Substitutions in a nanobody against a DUF523 domain protein

Target, a DUF523 domain-containing protein from Actinomycetota: MLVSACLLGVACNHKGLASATDAIAELGRRRRLVPVCPEVAGGLPTPRPAAEIQPDGTVRTAGGEDVTDAYQRGAAMAVSLARQMGVSEAVLKARSPSCGCHQVYDGTFGGTTVAGEGITARALRQAGVSVRSEEDLTEELSASLWPQTGRRYPEAPSGA

Starting nanobody: QVQLQESGGGLEQPGGSLRLSCATSGVTSGIYVIGWYRQAPGKQRELVATFLFGGIPYYADFVEGRFTISRDNAKNTVYLQMNGLRPEDTAVYYCHALVLLPRRPYPEEYWGQGTQVTVSS

The predicted pose of the binder on its target:
Amino acid sequence: MLVSACLLGVACNHKGLASATDAIAELGRRRRLVPVCPEVAGGLPTPRPAAEIQPDGTVRTAGGEDVTDAYQRGAAMAVSLARQMGVSEAVLKARSPSCGCHQVYDGTFGGTTVAGEGITARALRQAGVSVRSEEDLTEELSASLWPQTGRRYPEAPSGA
Amino acid sequence: QVQLQESGGGLEQPGGSLRLSCATSGVTSGIYVIGWYRQAPGKQRELVATFLFGGIPYYADFVEGRFTISRDNAKNTVYLQMNGLRPEDTAVYYCHALVLLPRRPYPEEYWGQGTQVTVSS
Repeated sequence: MLVSACLLGVACNHKGLASATDAIAELGRRRRLVPVCPEVAGGLPTPRPAAEIQPDGTVRTAGGEDVTDAYQRGAAMAVSLARQMGVSEAVLKARSPSCGCHQVYDGTFGGTTVAGEGITARALRQAGVSVRSEEDLTEELSASLWPQTGRRYPEAPSGA
Repeated sequence: QVQLQESGGGLEQPGGSLRLSCATSGVTSGIYVIGWYRQAPGKQRELVATFLFGGIPYYADFVEGRFTISRDNAKNTVYLQMNGLRPEDTAVYYCHALVLLPRRPYPEEYWGQGTQVTVSS
């Protein structure tokens, strides 16, 4: 399963921070997780200016720099990694211009979201990868009473 | 041109140890993953161990804690320490990298020539 690297505690978001959650920690005890940071993979630094998808489909920073090519290169890396690792599922960071799978910010840098997909989320879905957000997992865990195996830490490998 | 050069293979007894090395050249940045695959006669090539993004090591389940991947970035070299060798570890071991070079729209896979590991039965 591919996972946005910041959800695994890698300090690679645009502020140089992580976004680890309890849902992803629980998932890691049951599944083999493969980290991906499409923005860094596409050649963007850490930290970096915030970016949002524009109405014309480009990706721009708050300062107006066009970073669309870097986002597209990172999406291609995520697809290649999914193919190479035999991965059919991904859990991506919600609302990210790269990883958002249901909503993205609207390009105004005003905190408003619209329905849409991040560049990497779309590319993975088009390649046949099932894409969800960390918020989808949190909702699924609450609704399904996620099976409690009695393990808090990774102890036994899940196997191939 | 990106090149991967393996070394350190050989013949070993069960329970023995080997250290494989993979030297990288022809690349300054853009290596996204780098690690080790193996192919036994008549079998498909399979992942053994790799460094993922963030320097996170990933091991196949059959490794069972016996192998350790490490790297020395100053030497551009990735290592596979293989302990507790078993006859079923007999295979050609390949260095593999997924690389996105400057001005390339898509990542490319690179493979070394392979190094033979043989564990006597």

The site spans a target helix bearing Arg73, Ala76, Met77, Ser80, Leu81, Gln84 and Met85, and a largely nonpolar stretch from Arg32 to Ala41. Numbering is sequential along each chain and follows no antibody scheme. Nothing here is measured: all structures and effects on binding are computed. Each round alters the parent, the best binder so far.

1. If the binder changes phenylalanine 53 to leucine and leucine 100 to glutamine, does it hold the target more firmly? No, far less firmly by prediction, so the parent stays. In the parent, Phe53 of CDR2 rests against target Ala5, Cys12, Cys37 and Val40, and Leu100 of CDR3 against target Arg73 and Met77. The variant cannot be placed reliably, perhaps because both substitutions remove nonpolar surface.

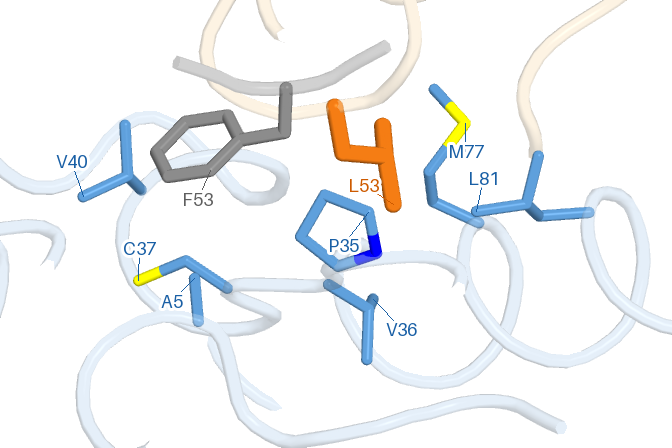
Phenylalanine 53 to leucine, overlaid on the parent's pose near target Cys37 and Val40, with the old side chain gray, the new orange and target residues blue. These views use one predicted model apiece and draw its polar contacts as dashes; only those that persist from model to model count as bonds in the text.

2. How would you describe the impact of tyrosine 32 to phenylalanine, tyrosine 59 to threonine and leucine 100 to tyrosine? Strongly negative in the model, and none is kept. The parent's Tyr32, in CDR1, hydrogen-bonds to the backbone of target Cys37, while its Tyr59 backbone bonds to target Arg32. No dependable complex emerges. A ring at binder position 100 may crowd the helix, but no substitution is isolated.

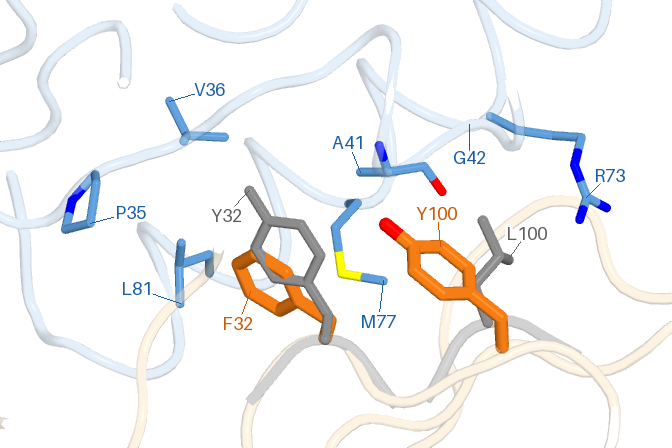
Tyrosine 32 to phenylalanine and leucine 100 to tyrosine, overlaid on the parent's pose near target Ala41, Arg73 and Met77.

3. What happens when the binder carries valine 33 to isoleucine and glutamate 109 to arginine? Predicted binding deteriorates sharply, and the parent stands. Its Val33 (CDR1) only grazes target Leu81 and Gln84, and its Glu109 (CDR3) grazes that same glutamine. Such faint contacts do not explain why the variant lacks a convincing fit.

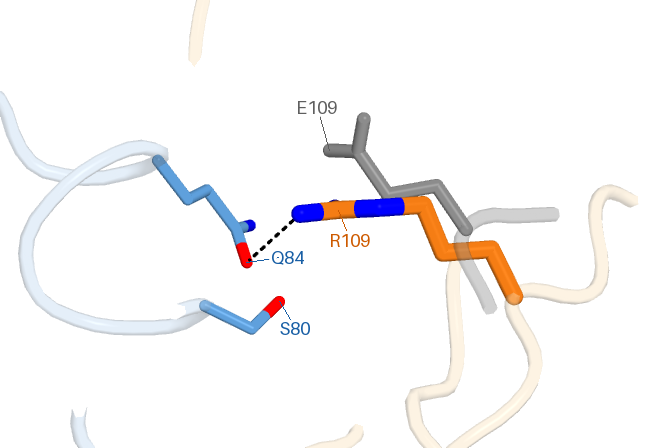
Glutamate 109 to arginine, with target Ser80 and Gln84.

4. With isoleucine 31 to aspartate, tyrosine 32 to asparagine and proline 105 to aspartate, does the binder become less sticky? No, it is predicted to be stickier, and becomes the parent. In CDR1, position 31 still has no steady partner, and Asn32 gives up tyrosine's contacts with target Cys37, Ala41 and Met77. In CDR3, Asp105 brushes target Arg73 and Ala76, as proline does. Binder Val33 gains packing against target Leu81 and binder Phe53 against target Val36, while binder Leu100 leaves target Met77. Removing the tyrosine ring may let its neighbours settle closer, though the credit cannot be divided.

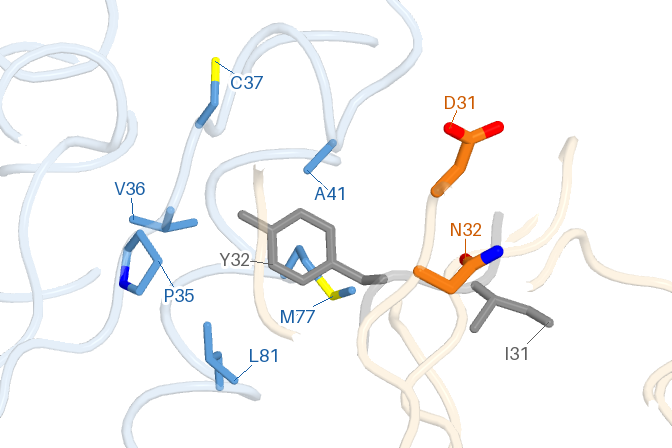
Tyrosine 32 to asparagine and isoleucine 31 to aspartate, with target Cys37, Ala41 and Met77.

5. What is the effect of valine 33 to glycine and arginine 104 to threonine, in brief? Very negative, by prediction; both are dropped. The parent's Val33 leans on target Leu81, and the backbone of its Arg104, in CDR3, hydrogen-bonds to target Arg73. Glycine removes a packing side chain and may loosen CDR1, which could contribute to the variant's uncertain placement.

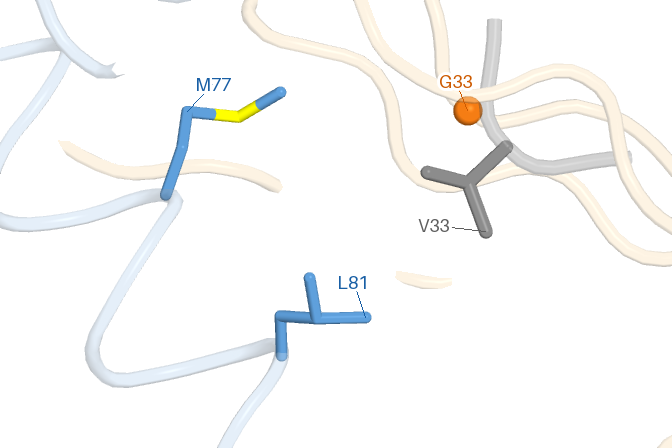
Valine 33 to glycine, with target Met77 and Leu81.

6. Given histidine 96 to glutamine and valine 99 to leucine, both in CDR3, does the binder hold on more firmly? Yes, in the model, and both carry forward. Where the parent's His96 lies against target Gln84, Gln96 forms a hydrogen bond, a natural pairing of amides. Binder Leu99 now skims target Met77. Binder Thr50 and Leu52 gain packing against target Met85, and binder Leu98 against target Gln84. Together these gains may outweigh a lost backbone bond from binder Leu101 to target Arg73.

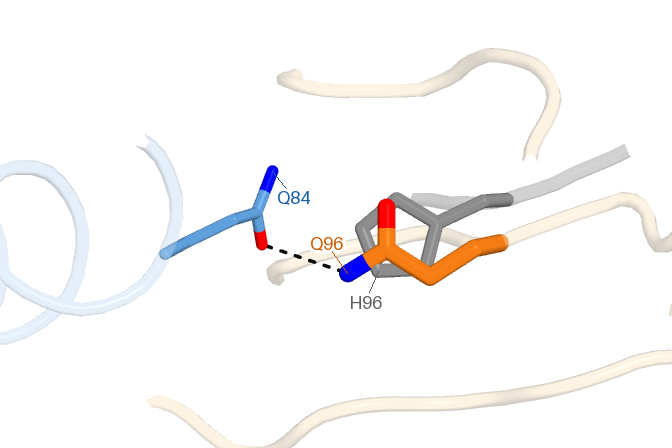
Histidine 96 to glutamine, with target Gln84.

7. How would you describe the impact of valine 33 to proline, leucine 100 to isoleucine and arginine 104 to glycine? Negative, as computed, so the parent remains. Binder Ile100 preserves packing against target Arg73, but Gly104 loses the backbone bond to it. Binder Pro33 scarcely reaches target Leu81, and binder Leu98 slips off target Gln84. A new contact between binder Phe53 and target Val10 apparently cannot compensate.

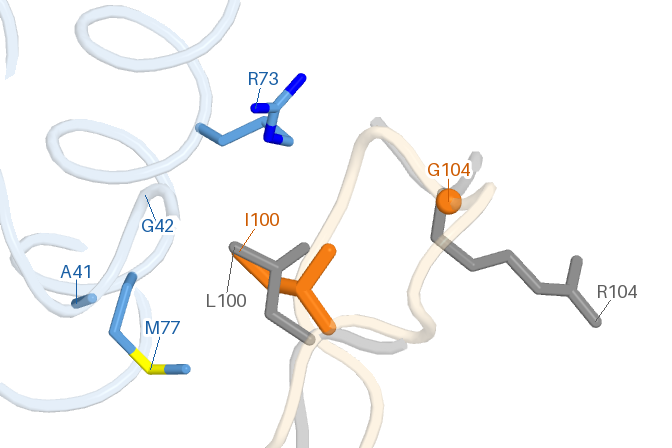
Leucine 100 to isoleucine and arginine 104 to glycine, with target Arg73 and Met77.

8. What happens with phenylalanine 53 to tyrosine, tyrosine 58 to arginine and leucine 100 to phenylalanine? Modelled binding deteriorates greatly, leaving no trustworthy complex, and the parent stays. Tyrosine adds a hydroxyl where the parent meets nonpolar target residues such as Val36 and Val40. The parent's Tyr58, in CDR2, covers target Arg32, Val34 and Met85, so arginine there may bring like charges together. Extra bulk at binder position 100 could also hurt.

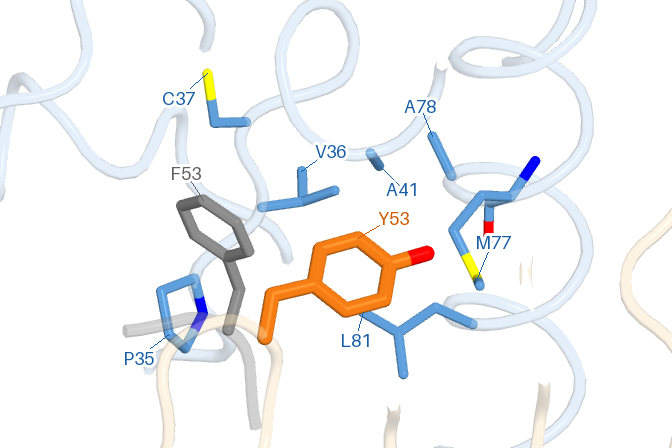
Phenylalanine 53 to tyrosine, overlaid on the parent's pose near target Val36, Cys37 and Met77.

9. With glycine 55 to asparagine and arginine 104 to glycine, does the binder become less sticky? Yes, much less by prediction, and neither is retained. The parent's Gly55, in CDR2, has no steady target partner, whereas its Arg104 backbone bonds to target Arg73. The variant has no reliable placement. Exchanging glycines may disturb loop shapes, but the contacts leave the cause open.

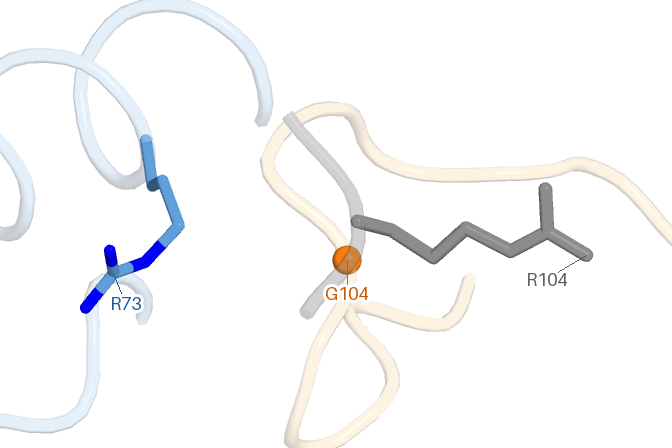
Arginine 104 to glycine, with target Arg73.

10. What is the predicted effect of leucine 100 to isoleucine and leucine 101 to proline? Positive, making this the parent. Binder Ile100 reaches target Met77 as well as Arg73, while binder Pro101 gives up a faint touch on that arginine. Binder Asp105 gains a salt bridge to target Arg73 as binder Arg104 loses its backbone bond, and binder Leu52 leaves target Met85. Since Ile100 also appears in round 7, proline may help by reshaping CDR3, though it is never tested alone.

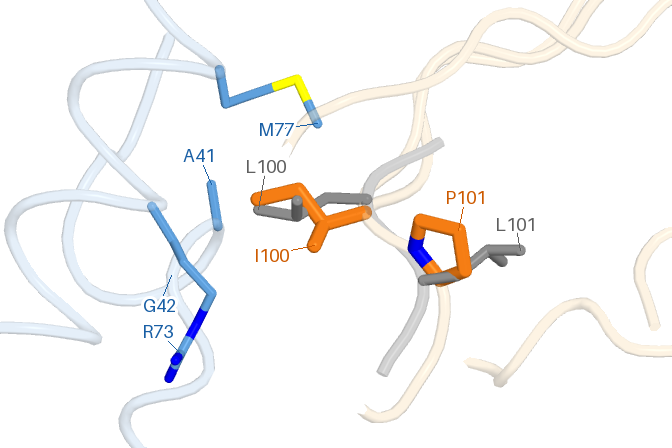
Leucine 100 to isoleucine and leucine 101 to proline, with target Arg73 and Met77.

11. Given aspartate 31 to asparagine and proline 107 to tyrosine, does the binder grip more firmly? No, its expected grip is far weaker, and the parent stands. Its Asp31 merely brushes target Val40, but its Pro107, in CDR3, nestles against target Ala76, Met77 and Ser80. Tyrosine may be too large there, which would account for the lack of a credible fit.

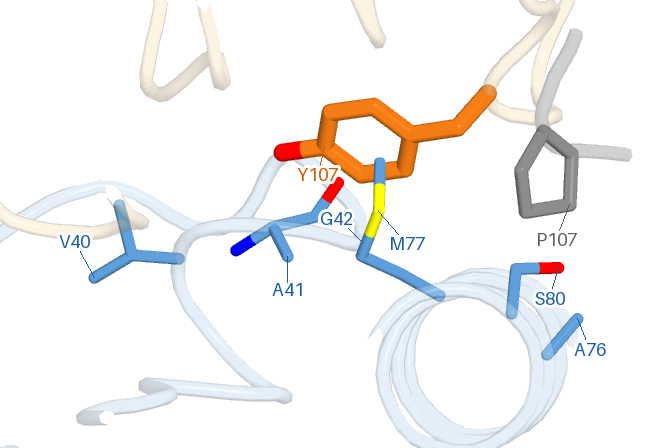
Proline 107 to tyrosine, overlaid on the parent's pose near target Ala76, Met77 and Ser80.

12. How would you describe the impact of leucine 52 to asparagine, isoleucine 56 to leucine and leucine 98 to phenylalanine? Severely negative in the model, which finds no dependable complex; all are discarded. The parent's CDR2 sets Leu52 against target Val34 and Pro35, and Ile56 against that proline. Its Leu98 meets target Met77, Ser80, Leu81 and Gln84. Asparagine may be too polar for the strand, and phenylalanine too bulky for the helix.

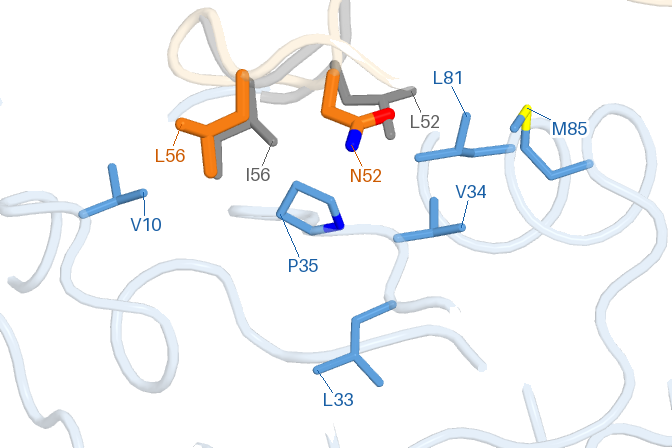
Leucine 52 to asparagine and isoleucine 56 to leucine, overlaid on the parent's pose near target Val34 and Pro35.

13. What happens when the binder carries phenylalanine 53 to asparagine and tyrosine 59 to methionine? Predicted binding falls steeply, with no clear placement, and the parent remains. Its Phe53 now sits among target Pro35, Val36, Ala41, Met77 and Leu81, a greasy patch ill suited to a small amide. Binder Tyr59 bonds to target Arg32 through its backbone, which methionine also offers, so losing Phe53 seems the likelier cause.

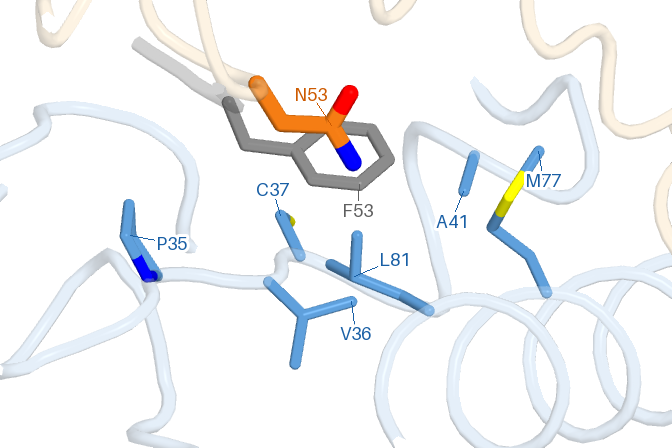
Phenylalanine 53 to asparagine, overlaid on the parent's pose near target Pro35, Met77 and Leu81.

14. With isoleucine 56 to tyrosine, tyrosine 58 to leucine and glutamate 109 to aspartate, does the binder become less sticky? Yes, far less as modelled, so the parent stays. The variant docks differently: its Tyr56 loses target Pro35, and its Leu58 trades target Arg32, Val34 and Met85 for Gln84. Binder position 109 goes from grazing target Gln84 to a salt bridge with target Arg83, apparently too little to replace the CDR2 packing.

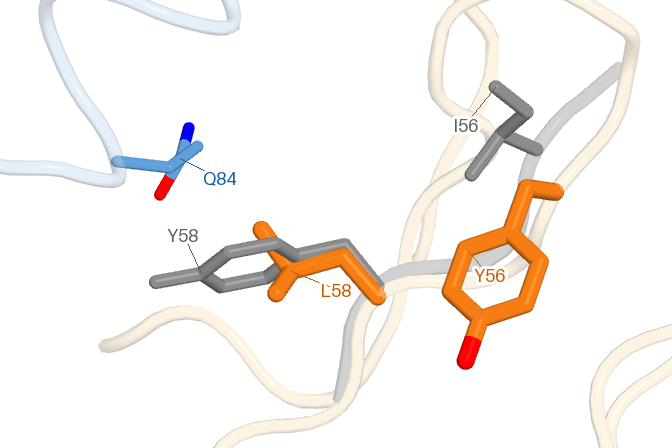
Tyrosine 58 to leucine and isoleucine 56 to tyrosine, with the parent overlaid on the new pose and target Gln84 drawn.

15. What is the effect of phenylalanine 53 to aspartate, isoleucine 56 to threonine and leucine 98 to asparagine, in brief? Strongly negative by prediction, and none is kept. Each puts a polar or charged group where the parent covers nonpolar surface, including target Pro35, Met77 and Leu81. Burying such groups is costly, which may explain why no convincing complex forms.

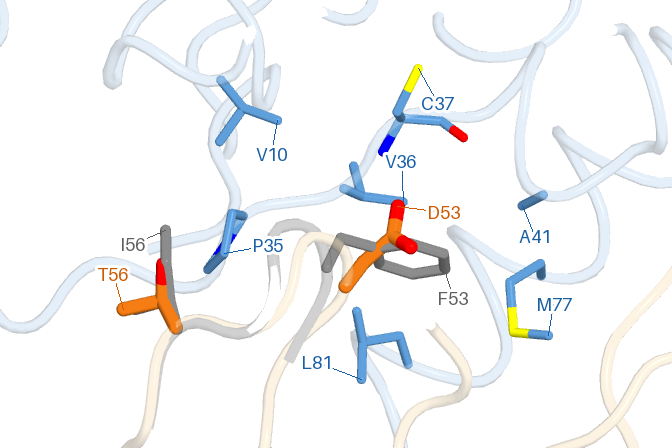
Phenylalanine 53 to aspartate and isoleucine 56 to threonine, overlaid on the parent's pose near target Pro35, Met77 and Leu81.

The best design comes from round 10 and also carries the substitutions of rounds 4 and 6. It is predicted to bind far better than the start, with a confidently modelled interface.

Final nanobody: QVQLQESGGGLEQPGGSLRLSCATSGVTSGDNVIGWYRQAPGKQRELVATFLFGGIPYYADFVEGRFTISRDNAKNTVYLQMNGLRPEDTAVYYCQALLIPPRRDYPEEYWGQGTQVTVSS

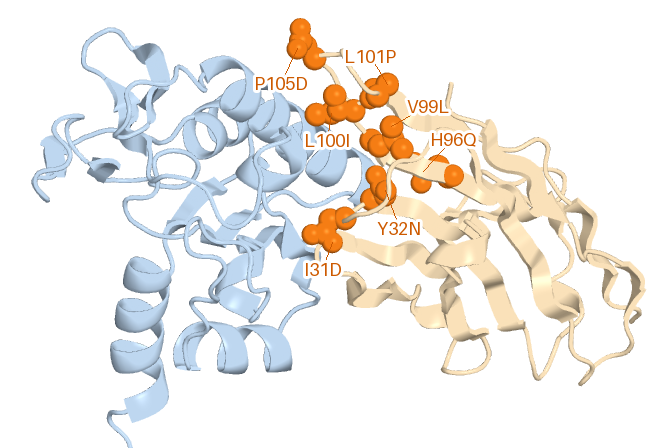
The final complex, with the target pale blue, the binder pale orange and side chains that differ from the start as orange spheres.

The predictions favor a binder with a nonpolar centre: Phe53 between the target's strand and helix, Leu52 and Ile56 over target Pro35, and compact Val33, Leu98, Ile100 and Pro107 along the helix. Binder Leu47, Thr50 and aromatic Tyr58 cover target Met85. Polar partners line the rim, with binder Tyr37 and Gln96 hydrogen-bonding to target Gln84, and acidic binder Asp61 and Asp105 pairing with target Arg32 and Arg73, respectively.

Because substitutions always come in groups, advice on single positions is an inference. With that caution, the predictions favor keeping the binder's Val33, Phe53, Tyr58 and Arg104, and avoiding polar groups in its nonpolar centre or aromatic rings at its positions 98, 100 and 107.